# Minibinder variants against a bacterial plasmid stabilization protein

The target was a bacterial plasmid stabilization protein.

Target sequence: MYKVFPHKKAVKYYESLDDKTARRINKAIDAISRNPLEGLHIKRLRGTHGGKYRYAVGDLRIVYRVNSEEKTVLIEAIGPRGDIYK

Starting binder: SNPERKLPEKNMIDYVLYLSRKVGKKDPEFKKLAKELKEEPTVEKAKEIARKLMKVVSSKSRRILSLWVEGFQ

Folding the sequences together gives this model.
């Protein structure tokens, strides 16, 4: 399993969620920790976000980077799909 | 250096300090722990305090703390 580290920005957004939505994000983070590189909800991002992935949770996206050597995931942002790709 | 490693450590310490001060407004033990962490801002000290915090904070804050505690050795 990968160790998951949320960036401060992702923590702030997560804390703003209601409990139901936060539980859905929790399940997504668990899925990412088991396999961050491939899955039904996972896409590799391109262009200026190259080297990053996103996990879809309804209208929300979790954007993260993976360090396979360290087996770590840095969650860079959580937010609405229209706003997350700054 | 490796900014990805340093960033998670700093984020953990800052968040634990923030929560300790917030809880410490009503709990003298956490007021003291916040002072200790500010004086000794190490991952080891932050982990010790985080485990105590997880017993008294909201489920969302507990989830964040557990991610960081599990991620640091």
């Amino acid at each position: 399993m990968y160790k998951v580290f949320p960036h401060k920005k992702a923590v702030k957004y997560y804390e703003s969620l209601d409990d139901k939505t936060a539980r859905r994000i929790n399940k997504a983070i668990d899925a990412i920790s088991r396999n961050p590189l491939e899955g039904l909800h996972i896409k590799r991002l391109r262009g200026t976000h190259g080297g990053k992935y996103r996990y879809a949770v309804g209208d929300l996206r979790i954007v993260y980077r993976v360090n396979s050597e360290e087996k770590t995931v840095l969650i860079e942002a959580i937010g609405p799909r229209g706003d997350i790709y700054k | 250096s490796n900014p990805e490693r340093k960033l998670p450590e700093k984020n953990m310490i800052d968040y634990v300090l923030y929560l300790s001060r917030k809880v410490g407004k009503k709990d003298p033990e956490f007021k003291k722990l916040a002072k200790e962490l500010k004086e000794e801002p190490t991952v080891e000290k932050a982990k010790e305090i985080a485990r105590k915090l997880m017993k008294v904070v909201s489920s969302k804050s507990r989830r964040i703390l557990s991610l960081w505690v599990e991620g640091f050795q």

All structures here are models, and every effect on binding is predicted from them rather than measured.

## Variant 1

Changing binder arginine 5 to glutamate, lysine 60 to arginine, serine 61 to leucine and leucine 67 to valine sent computed binding sharply down. In the starting baseline, Arg5 formed a salt bridge with target Glu70, Lys60 hydrogen-bonded to the backbone of target Glu15 and Leu17, and Leu67 rested on target Pro6. The variant had no reliable pose to show which mutation mattered.

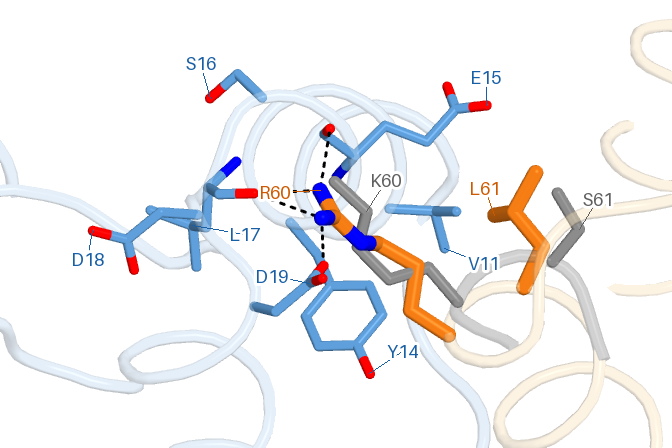
Lysine 60 to arginine and serine 61 to leucine near target Tyr14, Glu15 and Leu17, with old side chains gray, new ones orange and target residues blue. Here and below, any dashes link polar atoms that lie close in one sampled model; the text follows the consensus of the predictions, so the two can differ.

## Variant 2

Arginine 63 to alanine, in the binder's fourth helix, left predicted affinity about the same. Its salt bridge with target Asp30 and most of its contact with target Asn26 disappeared, so these apparently contributed little.

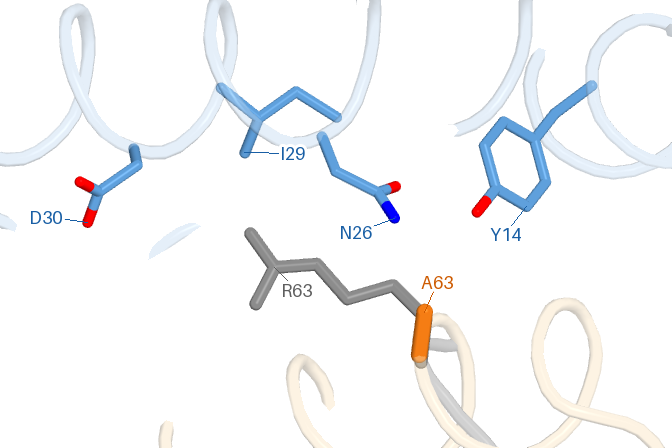
Arginine 63 to alanine beside target Asn26 and Asp30.

## Variant 3

With glycine 71 to glutamate and phenylalanine 72 to tryptophan, computed binding went down. In the baseline, Gly71 grazed target Lys3 and Phe5, and Phe72 lay against Phe5. Both replacements added bulk near this target strand, but the pose was too uncertain to establish crowding.

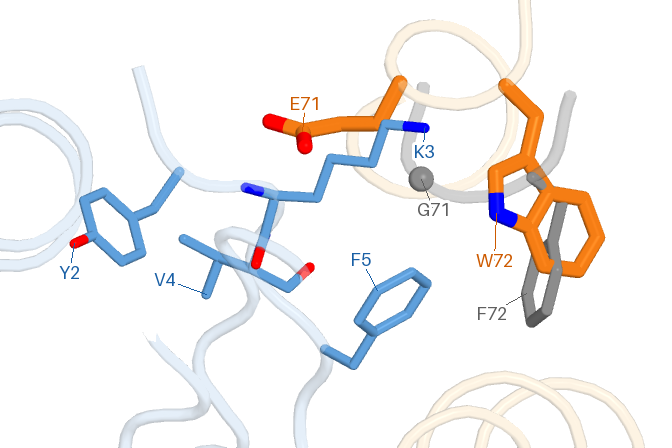
Glycine 71 to glutamate and phenylalanine 72 to tryptophan near target Lys3 and Phe5.

## Variant 4

Lysine 60 to glutamine, arginine 63 to phenylalanine, glycine 71 to proline and phenylalanine 72 to serine together lowered predicted affinity. Gln60 still bonded to the target backbone but lacked lysine's charge, while Phe63 traded the bridge to target Asp30 for contact with target Ile29. Ser72 lost target Phe5, and proline may have disturbed the helix end.

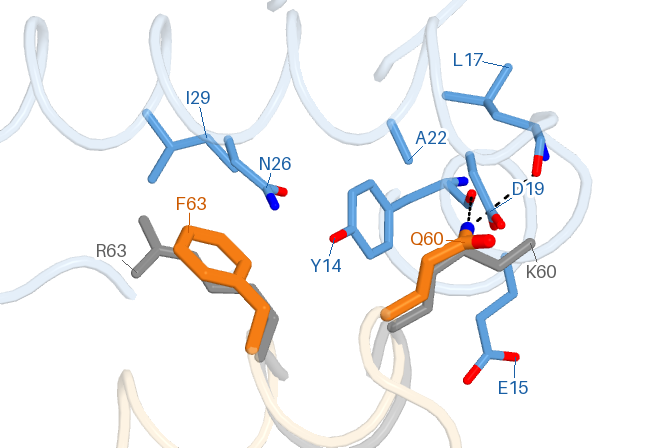
Lysine 60 to glutamine and arginine 63 to phenylalanine near target Tyr14, Asn26 and Ile29.

## Variant 5

Phenylalanine 72 to tryptophan alone drove computed binding far down. No dependable pose emerged, though the larger ring may fit poorly against target Phe5. Why the drop was milder alongside binder Glu71 remained unexplained.

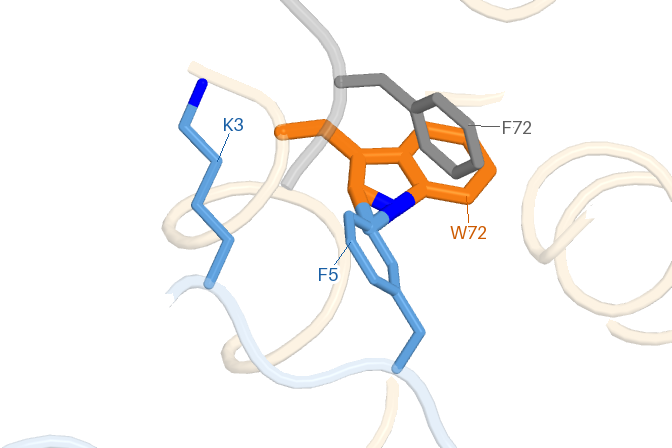
Phenylalanine 72 to tryptophan beside target Lys3 and Phe5.

## Variant 6

Predicted affinity was higher with leucine 7 to tyrosine, in the binder's first helix. Leucine had only leaned on His7 in a target loop, whereas tyrosine also hydrogen-bonded to it. A ring with a polar tip plausibly suits histidine better, although the bond came and went in later models. This became the baseline.

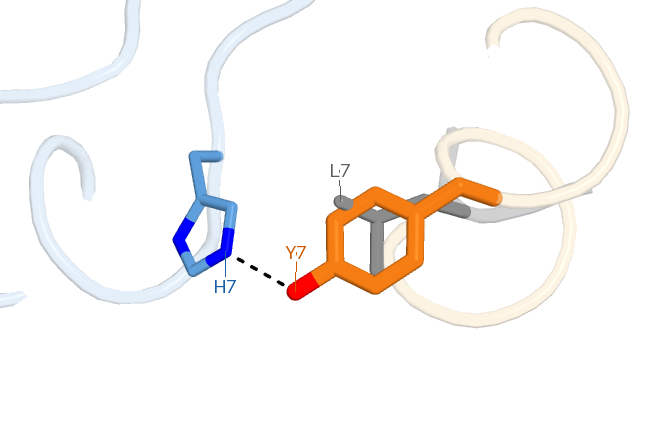
Leucine 7 to tyrosine beside target His7.

## Variant 7

Binder glutamate 70 to tyrosine made predicted affinity much lower. The glutamate had no persistent target contact, and tyrosine merely brushed target Lys3. Yet the binder shifted and its Phe72 left target Phe5, suggesting an indirect role for this position.

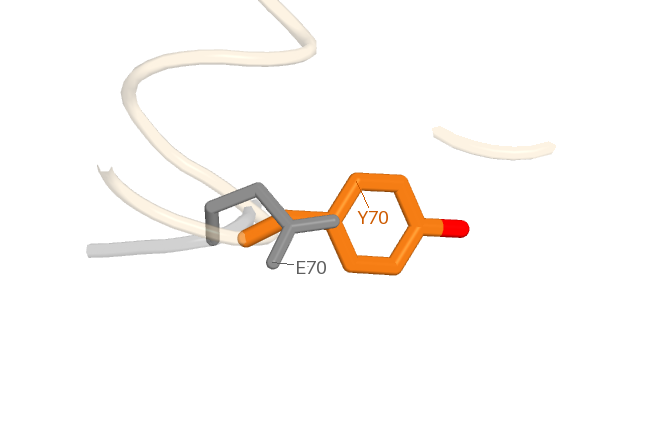
Binder glutamate 70 to tyrosine, with no target residue close enough to draw.

## Variant 8

Computed binding fell steeply with tyrosine 7 to isoleucine, asparagine 11 to leucine, arginine 21 to lysine and lysine 60 to arginine. Isoleucine could not reproduce the side-chain bond to target His7. Asn11 had only skimmed the target, and Arg21 had no lasting contact. Without a credible pose, the cause stayed unresolved.

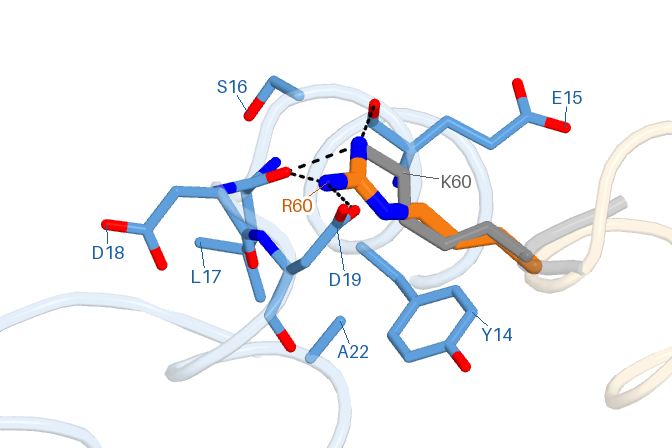
Lysine 60 to arginine near target Tyr14, Glu15 and Leu17.

## Variant 9

Tyrosine 18 to methionine with tryptophan 68 to tyrosine raised computed binding. Trp68 had covered target Phe5, Pro6 and Val11; Tyr68 kept the Pro6 contact and hydrogen-bonded to its backbone. Binder Ser61 also gained a bond to target Glu15. Neither residue at position 18 engaged the target steadily here, making Tyr68 the likelier contributor, though it was not tested alone. Both mutations entered the baseline.

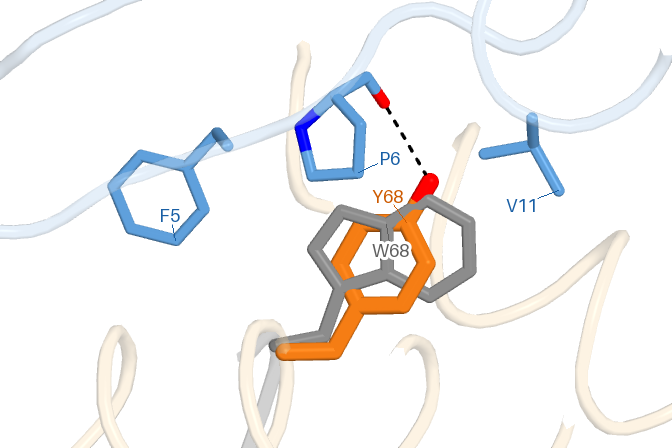
Tryptophan 68 to tyrosine beside target Phe5, Pro6 and Val11.

## Variant 10

Proline 8 to histidine made little difference to predicted affinity. Histidine kept proline's contact with target Phe5 and reached target Leu74, but the extra surface brought no evident benefit, and proline stayed.

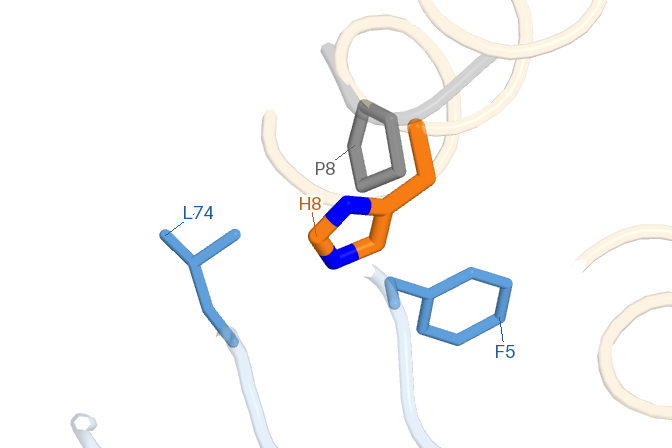
Proline 8 to histidine beside target Phe5 and Leu74.

## Variant 11

Arginine 5 to tryptophan, asparagine 11 to valine, tyrosine 15 to leucine and lysine 60 to arginine gave much lower predicted affinity. Trp5 and Val11 on the binder both met target Leu74, but Arg5's salt bridge, by then with target Glu76, was lost, as was Tyr15's bond to target Glu15. Arg60 added backbone bonds and a bridge to target Asp19, so new contacts did not guarantee a gain.

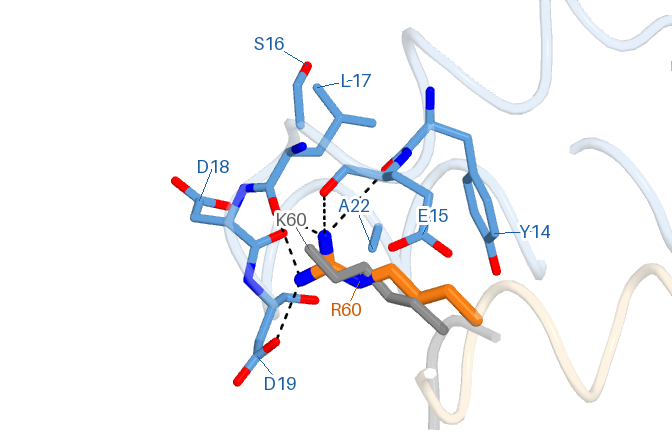
Lysine 60 to arginine near target Tyr14, Leu17, Asp18 and Asp19.

## Variant 12

Computed binding dropped heavily on changing arginine 5 to tyrosine, proline 8 to lysine, aspartate 14 to asparagine and leucine 67 to histidine. Lys8 still touched target Phe5, but the binder's salt bridges to target Glu76 and Lys8 vanished. Leu67 had nestled among target Val4, Pro6 and Ile29, whereas the more polar histidine retained only Val4. Any of these losses could have contributed.

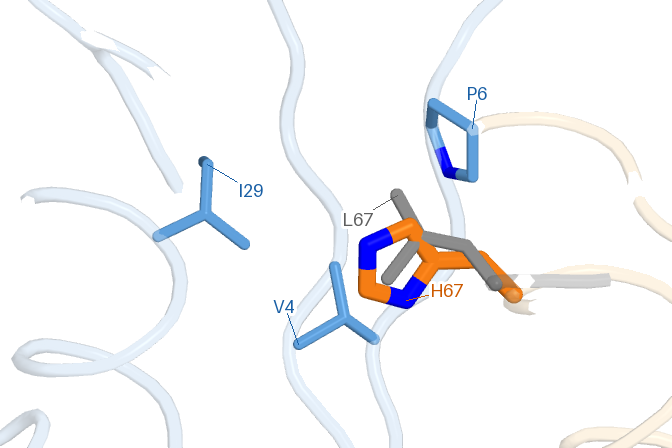
Leucine 67 to histidine beside target Val4, Pro6 and Ile29.

## Variant 13

Predicted affinity was far lower with serine 20 to valine, lysine 60 to arginine, serine 61 to alanine and tyrosine 68 to phenylalanine. Position 20 stayed off the interface, and Arg60 again reached target Asp19. Removing the hydroxyls at 61 and 68 eliminated bonds to target Glu15 and the Pro6 backbone, a plausible part of the decline.

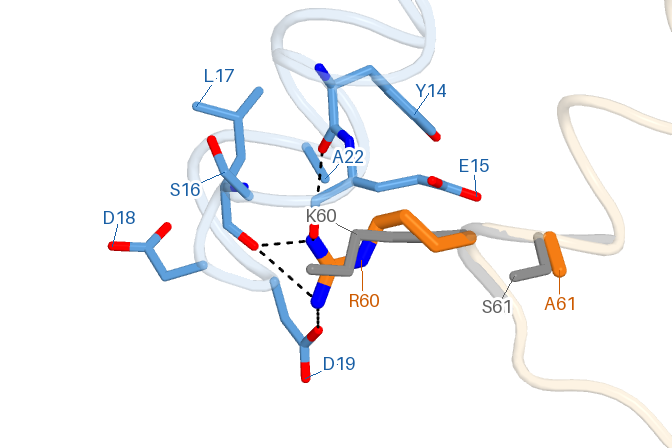
Lysine 60 to arginine and serine 61 to alanine near target Tyr14, Glu15 and Asp19.

## Variant 14

Computed binding went up with proline 8 to arginine, tyrosine 15 to threonine, leucine 19 to tyrosine and arginine 63 to tyrosine. Arg8 kept contact with target Phe5 and added a salt bridge to target Glu70. Thr15 still touched target Val11, while Tyr19, one turn along, took over the bond to target Glu15 from a previously idle position. Tyr63 lay across target Asn26 and Ile29, replacing the Asp30 salt bridge with a hydrogen bond. The credit could not be divided, and all four joined the baseline.

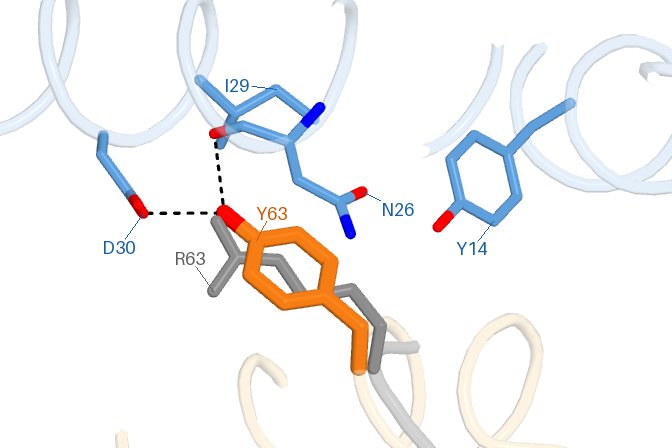
Arginine 63 to tyrosine beside target Asn26, Ile29 and Asp30.

## Variant 15

Arginine 8 to isoleucine, tyrosine 19 to leucine, tyrosine 63 to arginine and binder glutamate 70 to lysine brought predicted affinity much lower. Ile8 lost the bridge to target Glu70, and Leu19 let go of target Val11 and Glu15. Arg63 recovered its bridge to target Asp30 but gave up Ile29. Much of the preceding gain in contacts was undone, though the charge reversal at binder position 70 may also have mattered.

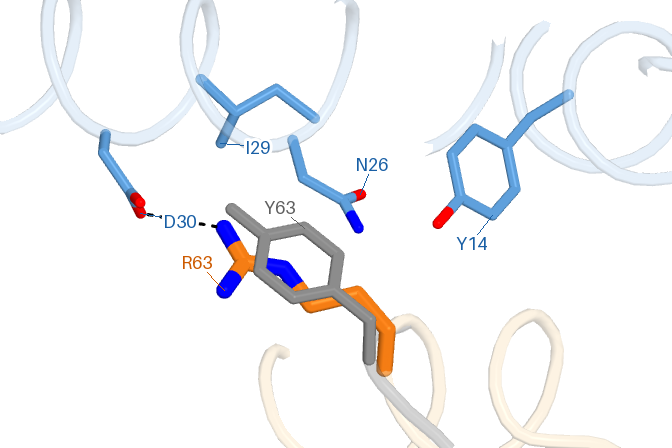
Tyrosine 63 to arginine beside target Asn26, Ile29 and Asp30.

## Variant 16

Lysine 60 to tyrosine with binder glutamate 70 to serine produced a large fall in computed binding. Tyr60 lay toward target Asp19 and Arg23, abandoning the backbone bonds to Glu15 and Leu17. Lysine's positive tip probably suits the exposed carbonyls at that helix end. Ser70, like glutamate, only grazed target Lys3, but its role could not be excluded.

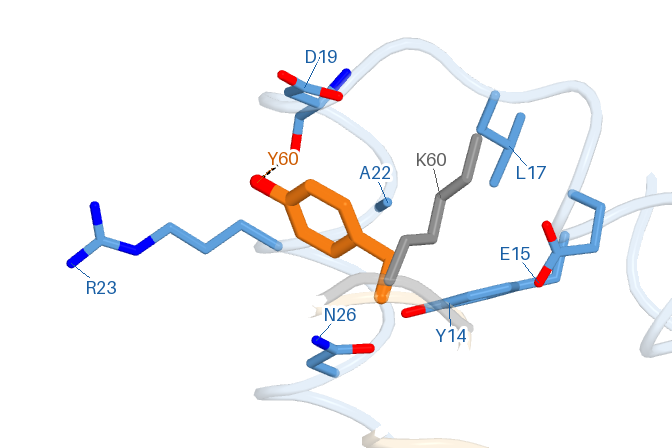
Lysine 60 to tyrosine near target Glu15, Leu17, Asp19 and Arg23.

## Variant 17

Pairing methionine 18 to tyrosine with serine 61 to alanine cut predicted affinity sharply. In this baseline, flexible Met18 lay along target Lys8 and Lys12, contacts that tyrosine failed to keep. Ala61 lost the bond to target Glu15, and binder Asn11 lost its bonds to the target backbone. Either mutation could have been responsible.

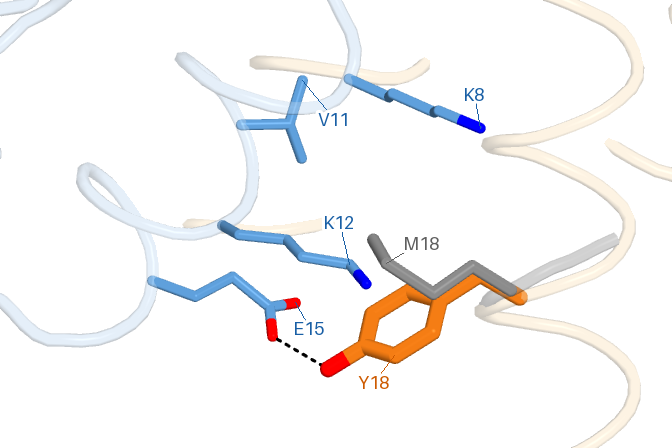
Methionine 18 to tyrosine near target Lys8 and Lys12.

## Variant 18

On changing isoleucine 64 to lysine, computed binding went far down. Ile64 had occupied the hydrophobic patch formed by target Pro6, Val11 and Tyr14. Burying a charge there would probably be costly, although no trustworthy pose was available to confirm this.

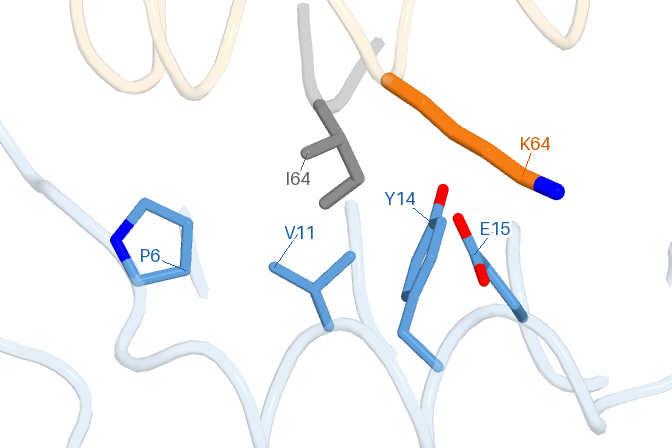
Isoleucine 64 to lysine beside target Pro6, Val11 and Tyr14.

## Variant 19

Glutamate 4 to arginine left predicted affinity essentially unchanged. It removed both a hydrogen bond to target Asn67 and a like-charge encounter with target Glu70, effects that may have cancelled. The baseline was retained.

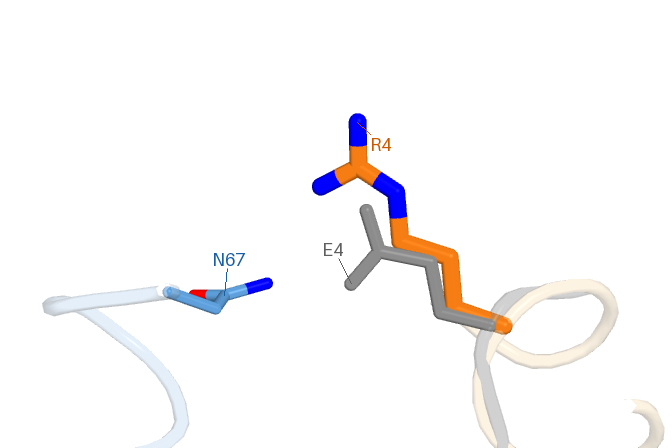
Glutamate 4 to arginine beside target Asn67.

## What this target wants from a binder

Variant 14 was the best overall, with a confidently modeled interface and far higher predicted affinity than the start. It carried the new residues Tyr7, Arg8, Thr15, Met18, Tyr19, Tyr63 and Tyr68.

Final binder: SNPERKYREKNMIDTVLMYSRKVGKKDPEFKKLAKELKEEPTVEKAKEIARKLMKVVSSKSRYILSLYVEGFQ

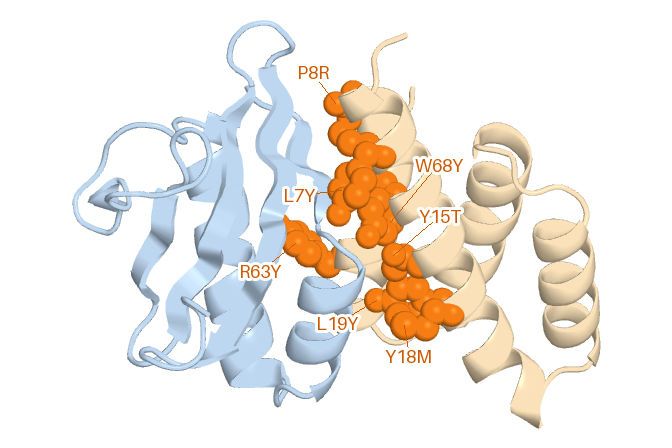
The final complex, with the target pale blue, the binder pale orange and side chains that differ from the start as orange spheres.

The predictions favored a hydrophobic center on the binder's fourth helix: Ile64 against target Pro6, Val11 and Tyr14, Leu67 against Pro6, and Phe72 against Phe5. Around it they favored hydroxyl-bearing side chains, most clearly Tyr7 at target His7. Support came only from combined mutations for Tyr68 at the target's Pro6 backbone, Tyr19 and Ser61 at Glu15, and Tyr63 at Asn26, Ile29 and Asp30. The same held for Arg8 at target Glu70 and Met18 along the target lysines.

The models argued against a charge at binder position 64, tryptophan at 72 and tyrosine at 70. Every variant replacing binder Lys60 or Glu70 had lower computed binding, so both are best kept, although Lys60 was never changed alone. Position 4 tolerated charge reversal, and a salt bridge from position 63 appeared dispensable.